# Side-chain replacements in a minibinder against a sulfurtransferase

The target was a sulfurtransferase from Gammaproteobacteria, possibly a single domain of it.

Target sequence: MVSDDVLADLCDENGFLIQAEEWSDDIAEAFAAQEGITLTEAHWELLSLLREYFAAFGDSPANRALVNYTKQQLGTGKGNSIYLMGLFPGSPARVGSRIAGLPKPKNCL

Starting minibinder: HSPEARERRERRALEIRVANKLRPVTYRLLRQARRQGNTALVARIERLLRAMRANSTLEAIQEYQAEAAEIERLLQ

The predicted pose of the binder on its target:
């Protein structure tokens, strides 16, 4: 497990990973632990989808964009706010992007 | 920092970069297998994804790359 001190050295002032290329499963687990989330296969599927979005569009998605992209890629059963908030409570875009080692979404404070 | 410590860090960085390239490919294969209804390949891909999370050493990643390539061939 990546320690909180090591994780902090890799993050910006908002707690987001500075170098997306350094993201690993260990870093994802460390972020998830700080958020109080146990990562399941459903979580890993969404984390990978978030990183695909970033590779394609150059930004982390806002909540609506994440819902729409998830709907497009994984169908309506998963591409909805209820499903996404169940995986990443609070703000799925913010929490999901953090755990996925991506920049803070622009529409999120 | 000793030369040995530098080599360990460089090897780990390479392992991370290769895994980060392979994982998205593998999830795309999973989506394709699910669309085809190929339950055997779905199970095989899910095992591959679990293996990557459990062991990300360079030697293991090379085996995963070969497995993903074979799965991609079978989906064609």
């Amino acid at each position: 497990m990546v320690s909180d001190d090591v994780l902090a050295d890799l993050c910006d002032e908002n707690g987001f990973l500075i170098q997306a290329e350094e993201w690993s499963d260990d870093i994802a687990e460390a972020f998830a632990a700080q958020e109080g989330i146990t990562l399941t296969e459903a979580h890993w599927e969404l984390l990978s989808l978030l990183r695909e979005y970033f590779a394609a569009f150059g930004d982390s998605p806002a909540n609506r964009a994440l819902v729409n992209y998830t709907k497009q890629q994984l169908g309506t059963g998963k591409g909805n706010s209820i499903y996404l908030m169940g995986l990443f409570p609070g703000s799925p875009a913010r929490v999901g992007s953090r755990i996925a080692g991506l920049p803070k979404p622009k529409n999120c404070l | 920092h000793s030369p040995e410590a530098r080599e360990r860090r460089e090897r780990r960085a390479l392992e991370i970069r290769v895994a980060n390239k392979l994982r998205p490919v593998t999830y795309r294969l999973l989506r394709q297998a699910r669309r085809q209804g190929n339950t055997a390949l779905v199970a095989r891909i899910e095992r591959l994804l679990r293996a990557m999370r459990a062991n990300s050493t360079l030697e293991a990643i090379q085996e995963y790359q070969a497995e993903a390539a074979e799965i991609e061939r079978l989906l064609q």

All structures and outcomes described here were predicted by computation, and none was measured.

## The first helix facing target W23 and D25

The variant R23H/P24L/N55D was predicted to bind more weakly than the starting design, which remained the running best. On the binder's first helix, H23 only grazed target D25, with which R23 had formed a salt bridge. Binder I16 also lost contact with target S24, and binder N20 lost its hydrogen bond to the target E21 backbone. L24 rested against target R51 and E52, a fuller contact than proline had made, while loop position 55 stayed clear of the target.

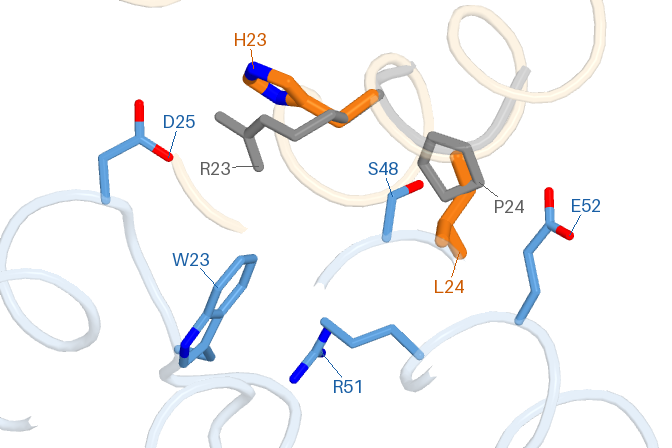
P24L and R23H near target D25, R51 and E52, with old side chains gray, new ones orange and target residues blue. Throughout, dashed lines are the polar contacts of just the one model drawn; the discussion ignores those that don't recur across predictions.

N20W/R23K/R53F was strongly disfavored by the calculation and was discarded. The complex could not be modelled reliably, so only the old contacts were informative. Binder N20 had hydrogen-bonded to the backbone of target E21 and W23, a close approach that tryptophan may have been too bulky to make. On the second helix, R53 had lain against target W44 and paired with E41, a charge pairing unavailable to phenylalanine.

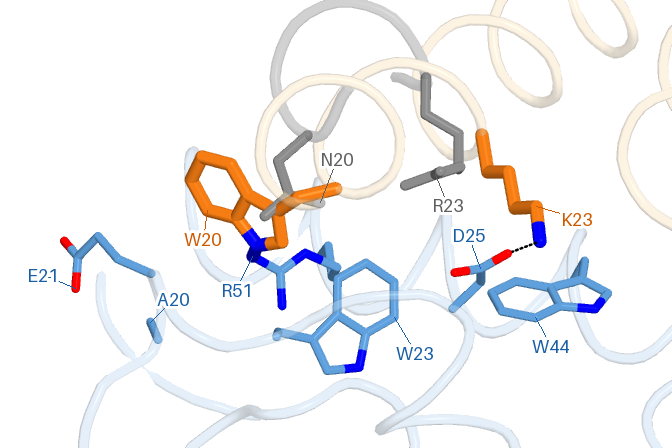
N20W and R23K beside target E21, W23 and D25.

Predicted affinity decreased sharply with R23N/Y27R/I45S, and no dependable binding geometry emerged. The ring of binder Y27 had covered target E45 and S48, and a flexible arginine may have substituted poorly despite its complementary charge. N23 lacked the charge to pair with target D25, and I45 had made no lasting target contact.

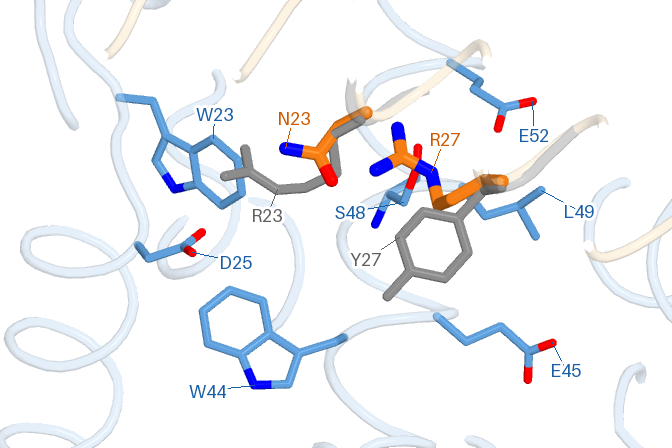
Y27R and R23N, overlaid on the earlier pose, near target D25, E45 and S48.

## The acidic surface around target E52

N20S/Y27V/R31Q was computed to be highly unfavorable, leaving the binder's placement uncertain. All three replacements shortened contacting side chains on the first helix. Serine probably could not reach the target backbone as asparagine had, and valine offered less surface than tyrosine. Glutamine gave up the charge of binder R31, which had formed a salt bridge with target E52 while lying against L74.

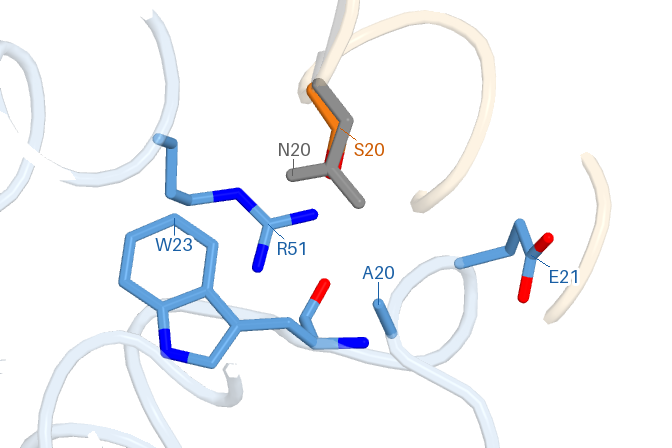
N20S, overlaid on the earlier pose, beside target E21 and W23.

R28G/R31K/R53M was predicted to be very damaging and gave no trustworthy complex. Lysine retained the charge at binder position 31 but lacked arginine's broad hydrogen-bonding head, and methionine could not pair with target E41. R28 had only brushed target E52, although glycine there may have loosened the helix.

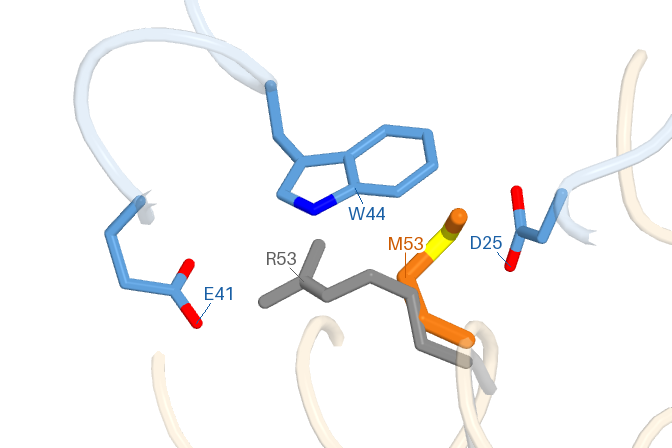
R53M, overlaid on the earlier pose, near target D25, E41 and W44.

The calculation also weighed heavily against V18L/R28P/L49A/Y64H, whose docking was unresolved. Of these binder positions, only 28 had touched the target, and only lightly, so lost contacts explained little. A proline in the middle of the main binding helix may have distorted it, and L49A may have weakened the fold. The starting design was still the running best.

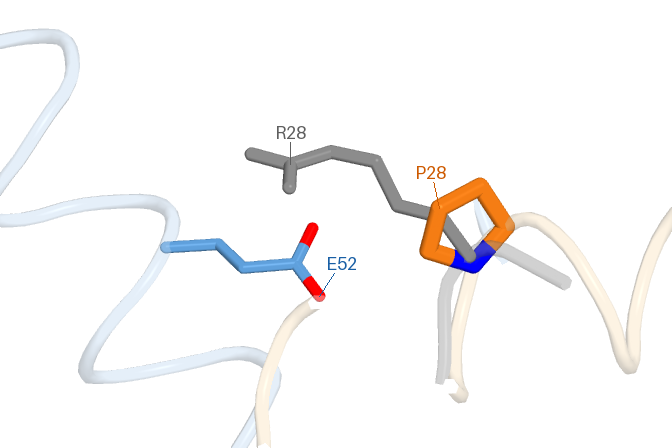
R28P, overlaid on the earlier pose, beside target E52.

## The target segment from E21 to D26

V18L/K21E/R23H/V42A was predicted to bind more tightly and became the running best. Binder positions 18, 21 and 42 had no persistent target contact before or after, and H23 again exchanged the salt bridge with target D25 for a glancing touch. Nearby, binder A19 settled against target W23 and binder R12 hydrogen-bonded to the target E22 backbone. However, binder E15 approached the like-charged target D26, and the contacts of binder I16 with target S24 and binder N20 with target E21 disappeared. These mixed shifts did not clearly explain the gain, but they indicated that the salt bridge at position 23 was dispensable.

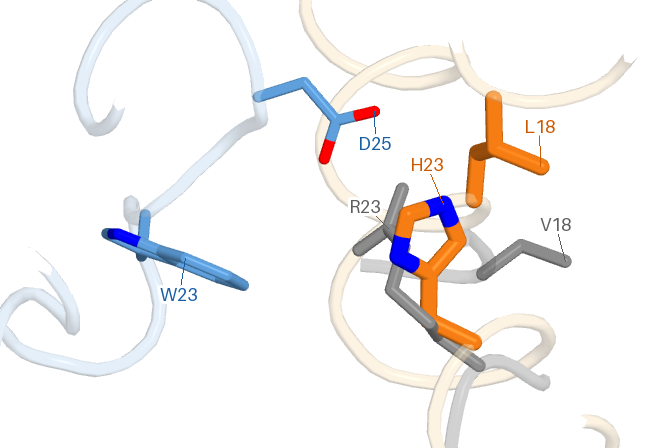
R23H and V18L with target W23 and D25.

Predicted affinity decreased with R17K/A19S/R28Q, which was not retained. Binder S19 preserved alanine's contact with target W23 and S24 and added hydrogen bonds to D25, including its backbone. Position 17 remained away from the target, and position 28 still skimmed target E52. The contacts did not account for the decline, although serine's lower helix propensity or the reduced positive charge may have contributed.

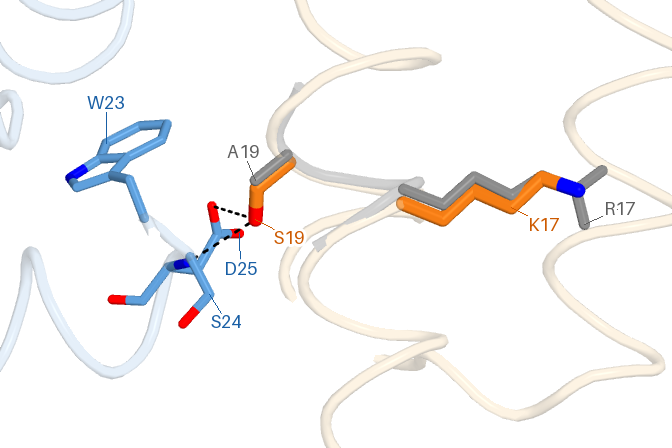
A19S and R17K with target W23, S24 and D25.

A19F/N20H/R35K was predicted to bind far more weakly, with no reliable model of the complex. In the running best, binder A19 sat against target W23 and S24, while binder N20 hydrogen-bonded to the W23 backbone and to R51. Rings at both positions probably crowded this close approach. Lysine may also have altered the hydrogen bond that binder R35 made to the target Q73 backbone.

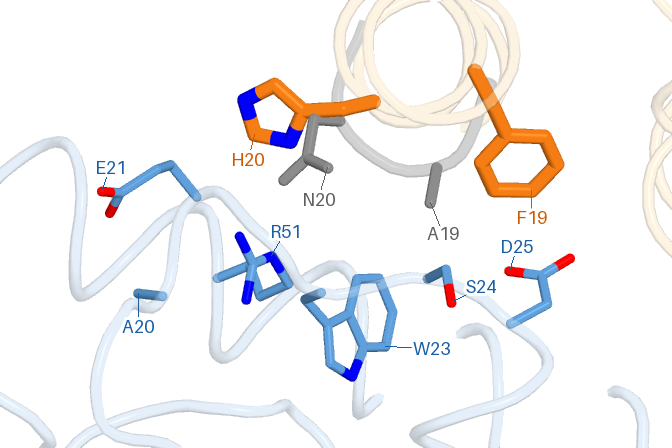
N20H and A19F, overlaid on the earlier pose, near target W23, S24 and R51.

I16F/Y27M/R34Y was computed to be markedly unfavorable and could not be docked with confidence. Along the binder's first helix, I16 had contacted target E22, and Y27 had spanned target W44, E45 and S48. Both replacements kept nonpolar surface but changed its shape. Tyrosine at 34 removed a possible repulsion from target K78, but also the charge that paired with target E45.

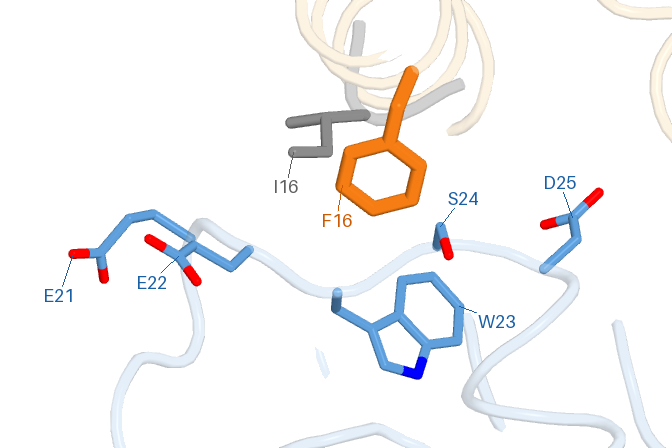
I16F, overlaid on the earlier pose, near target E22, W23 and S24.

## The second helix facing target E41 and W44

H23G/Y27F/R31M/R53L was strongly disfavored by the calculation, and its binding mode was undetermined. Methionine might have preserved the contact of binder R31 with target L74, but not the salt bridge with E52. Leucine shortened the side chain lying on target W44, and glycine risked destabilizing the first helix. The tyrosine hydroxyl removed by Y27F could not be judged separately.

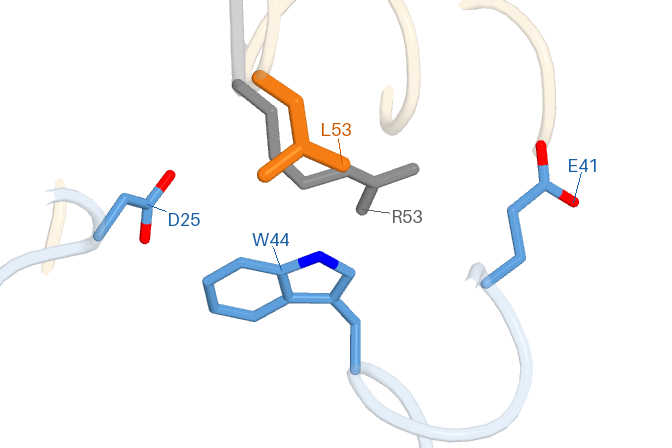
R53L, overlaid on the earlier pose, near target D25, E41 and W44.

A large decrease in predicted affinity followed E15D/R50E/R53L, which also lacked a credible pose. Binder R50 had formed a salt bridge with target E41, so glutamate probably turned attraction into repulsion. D15 kept a negative charge at a position near target D26, and R53L again removed the arginine from target W44. The running best was unchanged.

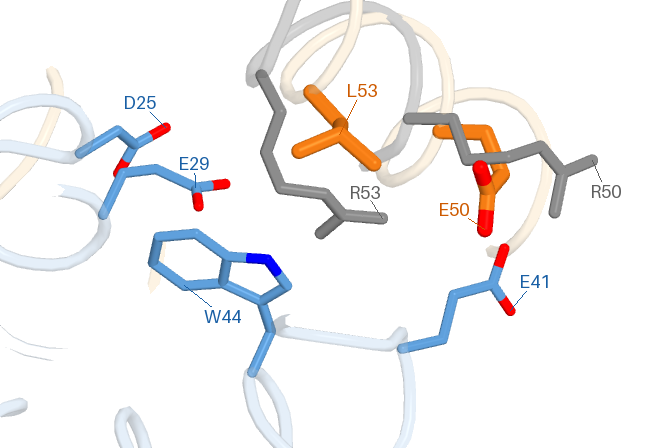
R53L and R50E, overlaid on the earlier pose, near target E41 and W44.

## The patch formed by target R51, E52 and Q73

P24L/A40E/Y64H was predicted to be advantageous and was carried forward as the running best. Binder P24 had scarcely reached target S48 and E52, whereas L24 lay against R51 and E52. Leucine plausibly covered the aliphatic parts of those side chains and regularized the helix. Binder positions 40 and 64 stayed off the interface. Binder I16 moved from target E22 to S24, binder R12 released the E22 backbone, and binder E15 no longer crowded target D26.

The gain could not be assigned to leucine alone. P24L and R23H had appeared together in the disfavored first variant, which suggested that N55D or the different background had mattered there.

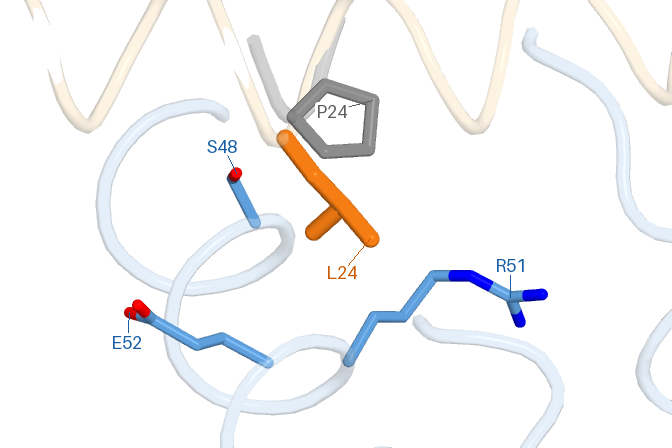
P24L beside target S48, R51 and E52.

L24I/R31E/R34Y/R35E was predicted to be severely damaging, and no convincing complex formed in the model. Binder R31 had paired with target E52, hydrogen-bonded to Q73 and rested on L74. Binder R34 had paired with target E45, and R35 had reached the Q73 backbone. Removing these arginines and introducing glutamates probably set negative charge against an acidic surface, obscuring any effect of isoleucine at 24.

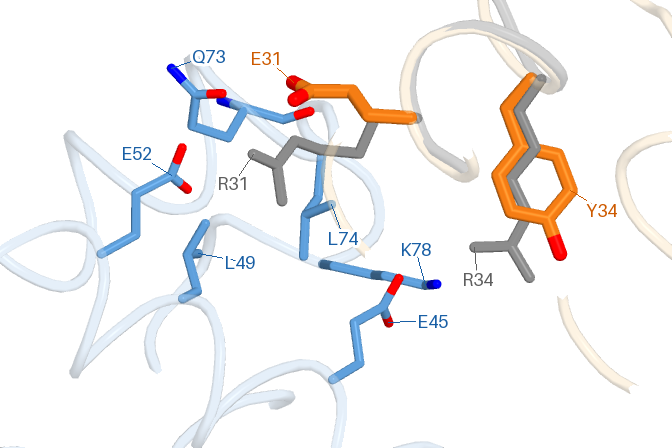
R31E and R34Y, overlaid on the earlier pose, near target E45, E52, Q73 and L74.

## Contacts spanning target W23 to K78

N20Y/R31S/R53I was predicted to bind much more weakly, and its orientation was unclear. Tyrosine added bulk where binder N20 fitted against target W23 and bonded to its backbone. Serine was probably too short to span target E52, Q73 and L74. Isoleucine could not form the salt bridge that binder R53 made with target D25 in the running best.

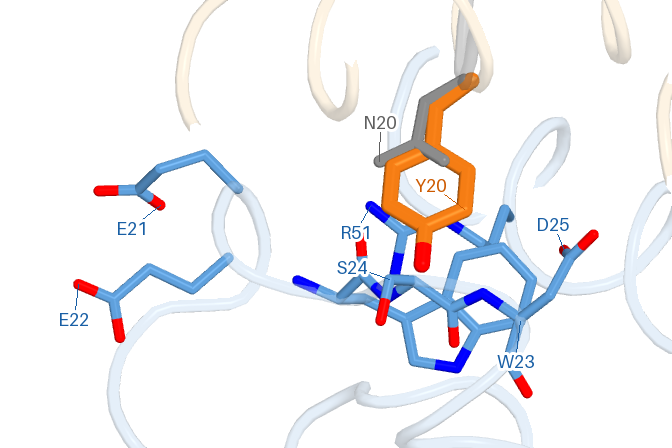
N20Y, overlaid on the earlier pose, near target E22, W23 and S24.

Predicted affinity fell steeply with L24M/R28L/R34L/R35P, again without a well-defined complex. Methionine changed the shape presented to target R51 and E52, and leucine at 28 affected only a marginal contact. The likelier causes were the loss of binder R34's pairing with target E45 and the proline at 35, which removed the side chain reaching target Q73 and may have disrupted the helix.

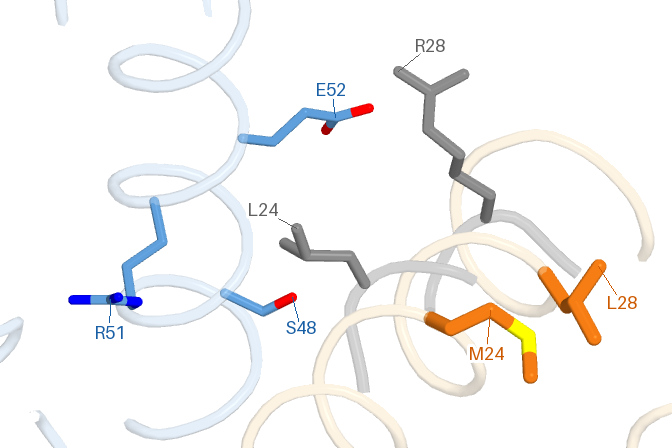
L24M and R28L, overlaid on the earlier pose, near target S48, R51 and E52.

R28Y/R31N/R34N/R53E was computed to be highly unfavorable and yielded no reliable pose. The short, neutral asparagines could not reproduce the binder's salt bridges to target E52 and E45, and binder E53 would have faced the like-charged target D25. The loss of positive charge across both helices was the simplest explanation.

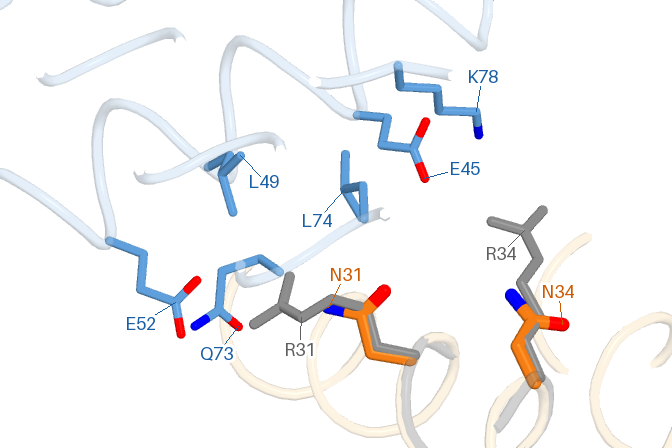
R31N and R34N, overlaid on the earlier pose, near target E45, E52 and Q73.

## What the predictions favored at this surface

The best design overall carried V18L/K21E/R23H/P24L/A40E/V42A/Y64H. It was predicted to bind far more tightly than the start, through a confidently modelled interface.

Final minibinder: HSPEARERRERRALEIRLANELHLVTYRLLRQARRQGNTELAARIERLLRAMRANSTLEAIQEHQAEAAEIERLLQ

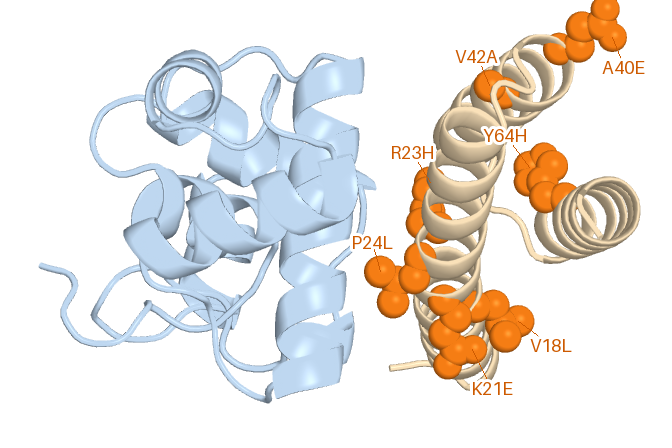
The final complex, with the target pale blue, the binder pale orange and side chains differing from the start as orange spheres.

Because replacements always came in groups, the preferences at individual positions remained inferences. The predictions favored long, positively charged side chains over the target's acidic residues. Binder R31 paired with target E52 and contacted Q73 and L74, R34 paired with E45, R50 with E41, and R53 with D25 while lying on W44. Binder R35 extended the interface to the target Q73 backbone.

Elsewhere, the calculation favored close fit: a small alanine at binder position 19, asparagine at 20 for the target W23 backbone, and tyrosine at 27 over target E45 and S48. Binder I16 contacted target S24, and leucine at 24 covered target R51 and E52, while position 23 accepted histidine without a salt bridge. The predictions disfavored variants that put rings at 19 or 20, replaced Y27, removed or reversed the charges at 31, 34, 50 or 53, or introduced glycine or proline into the first helix.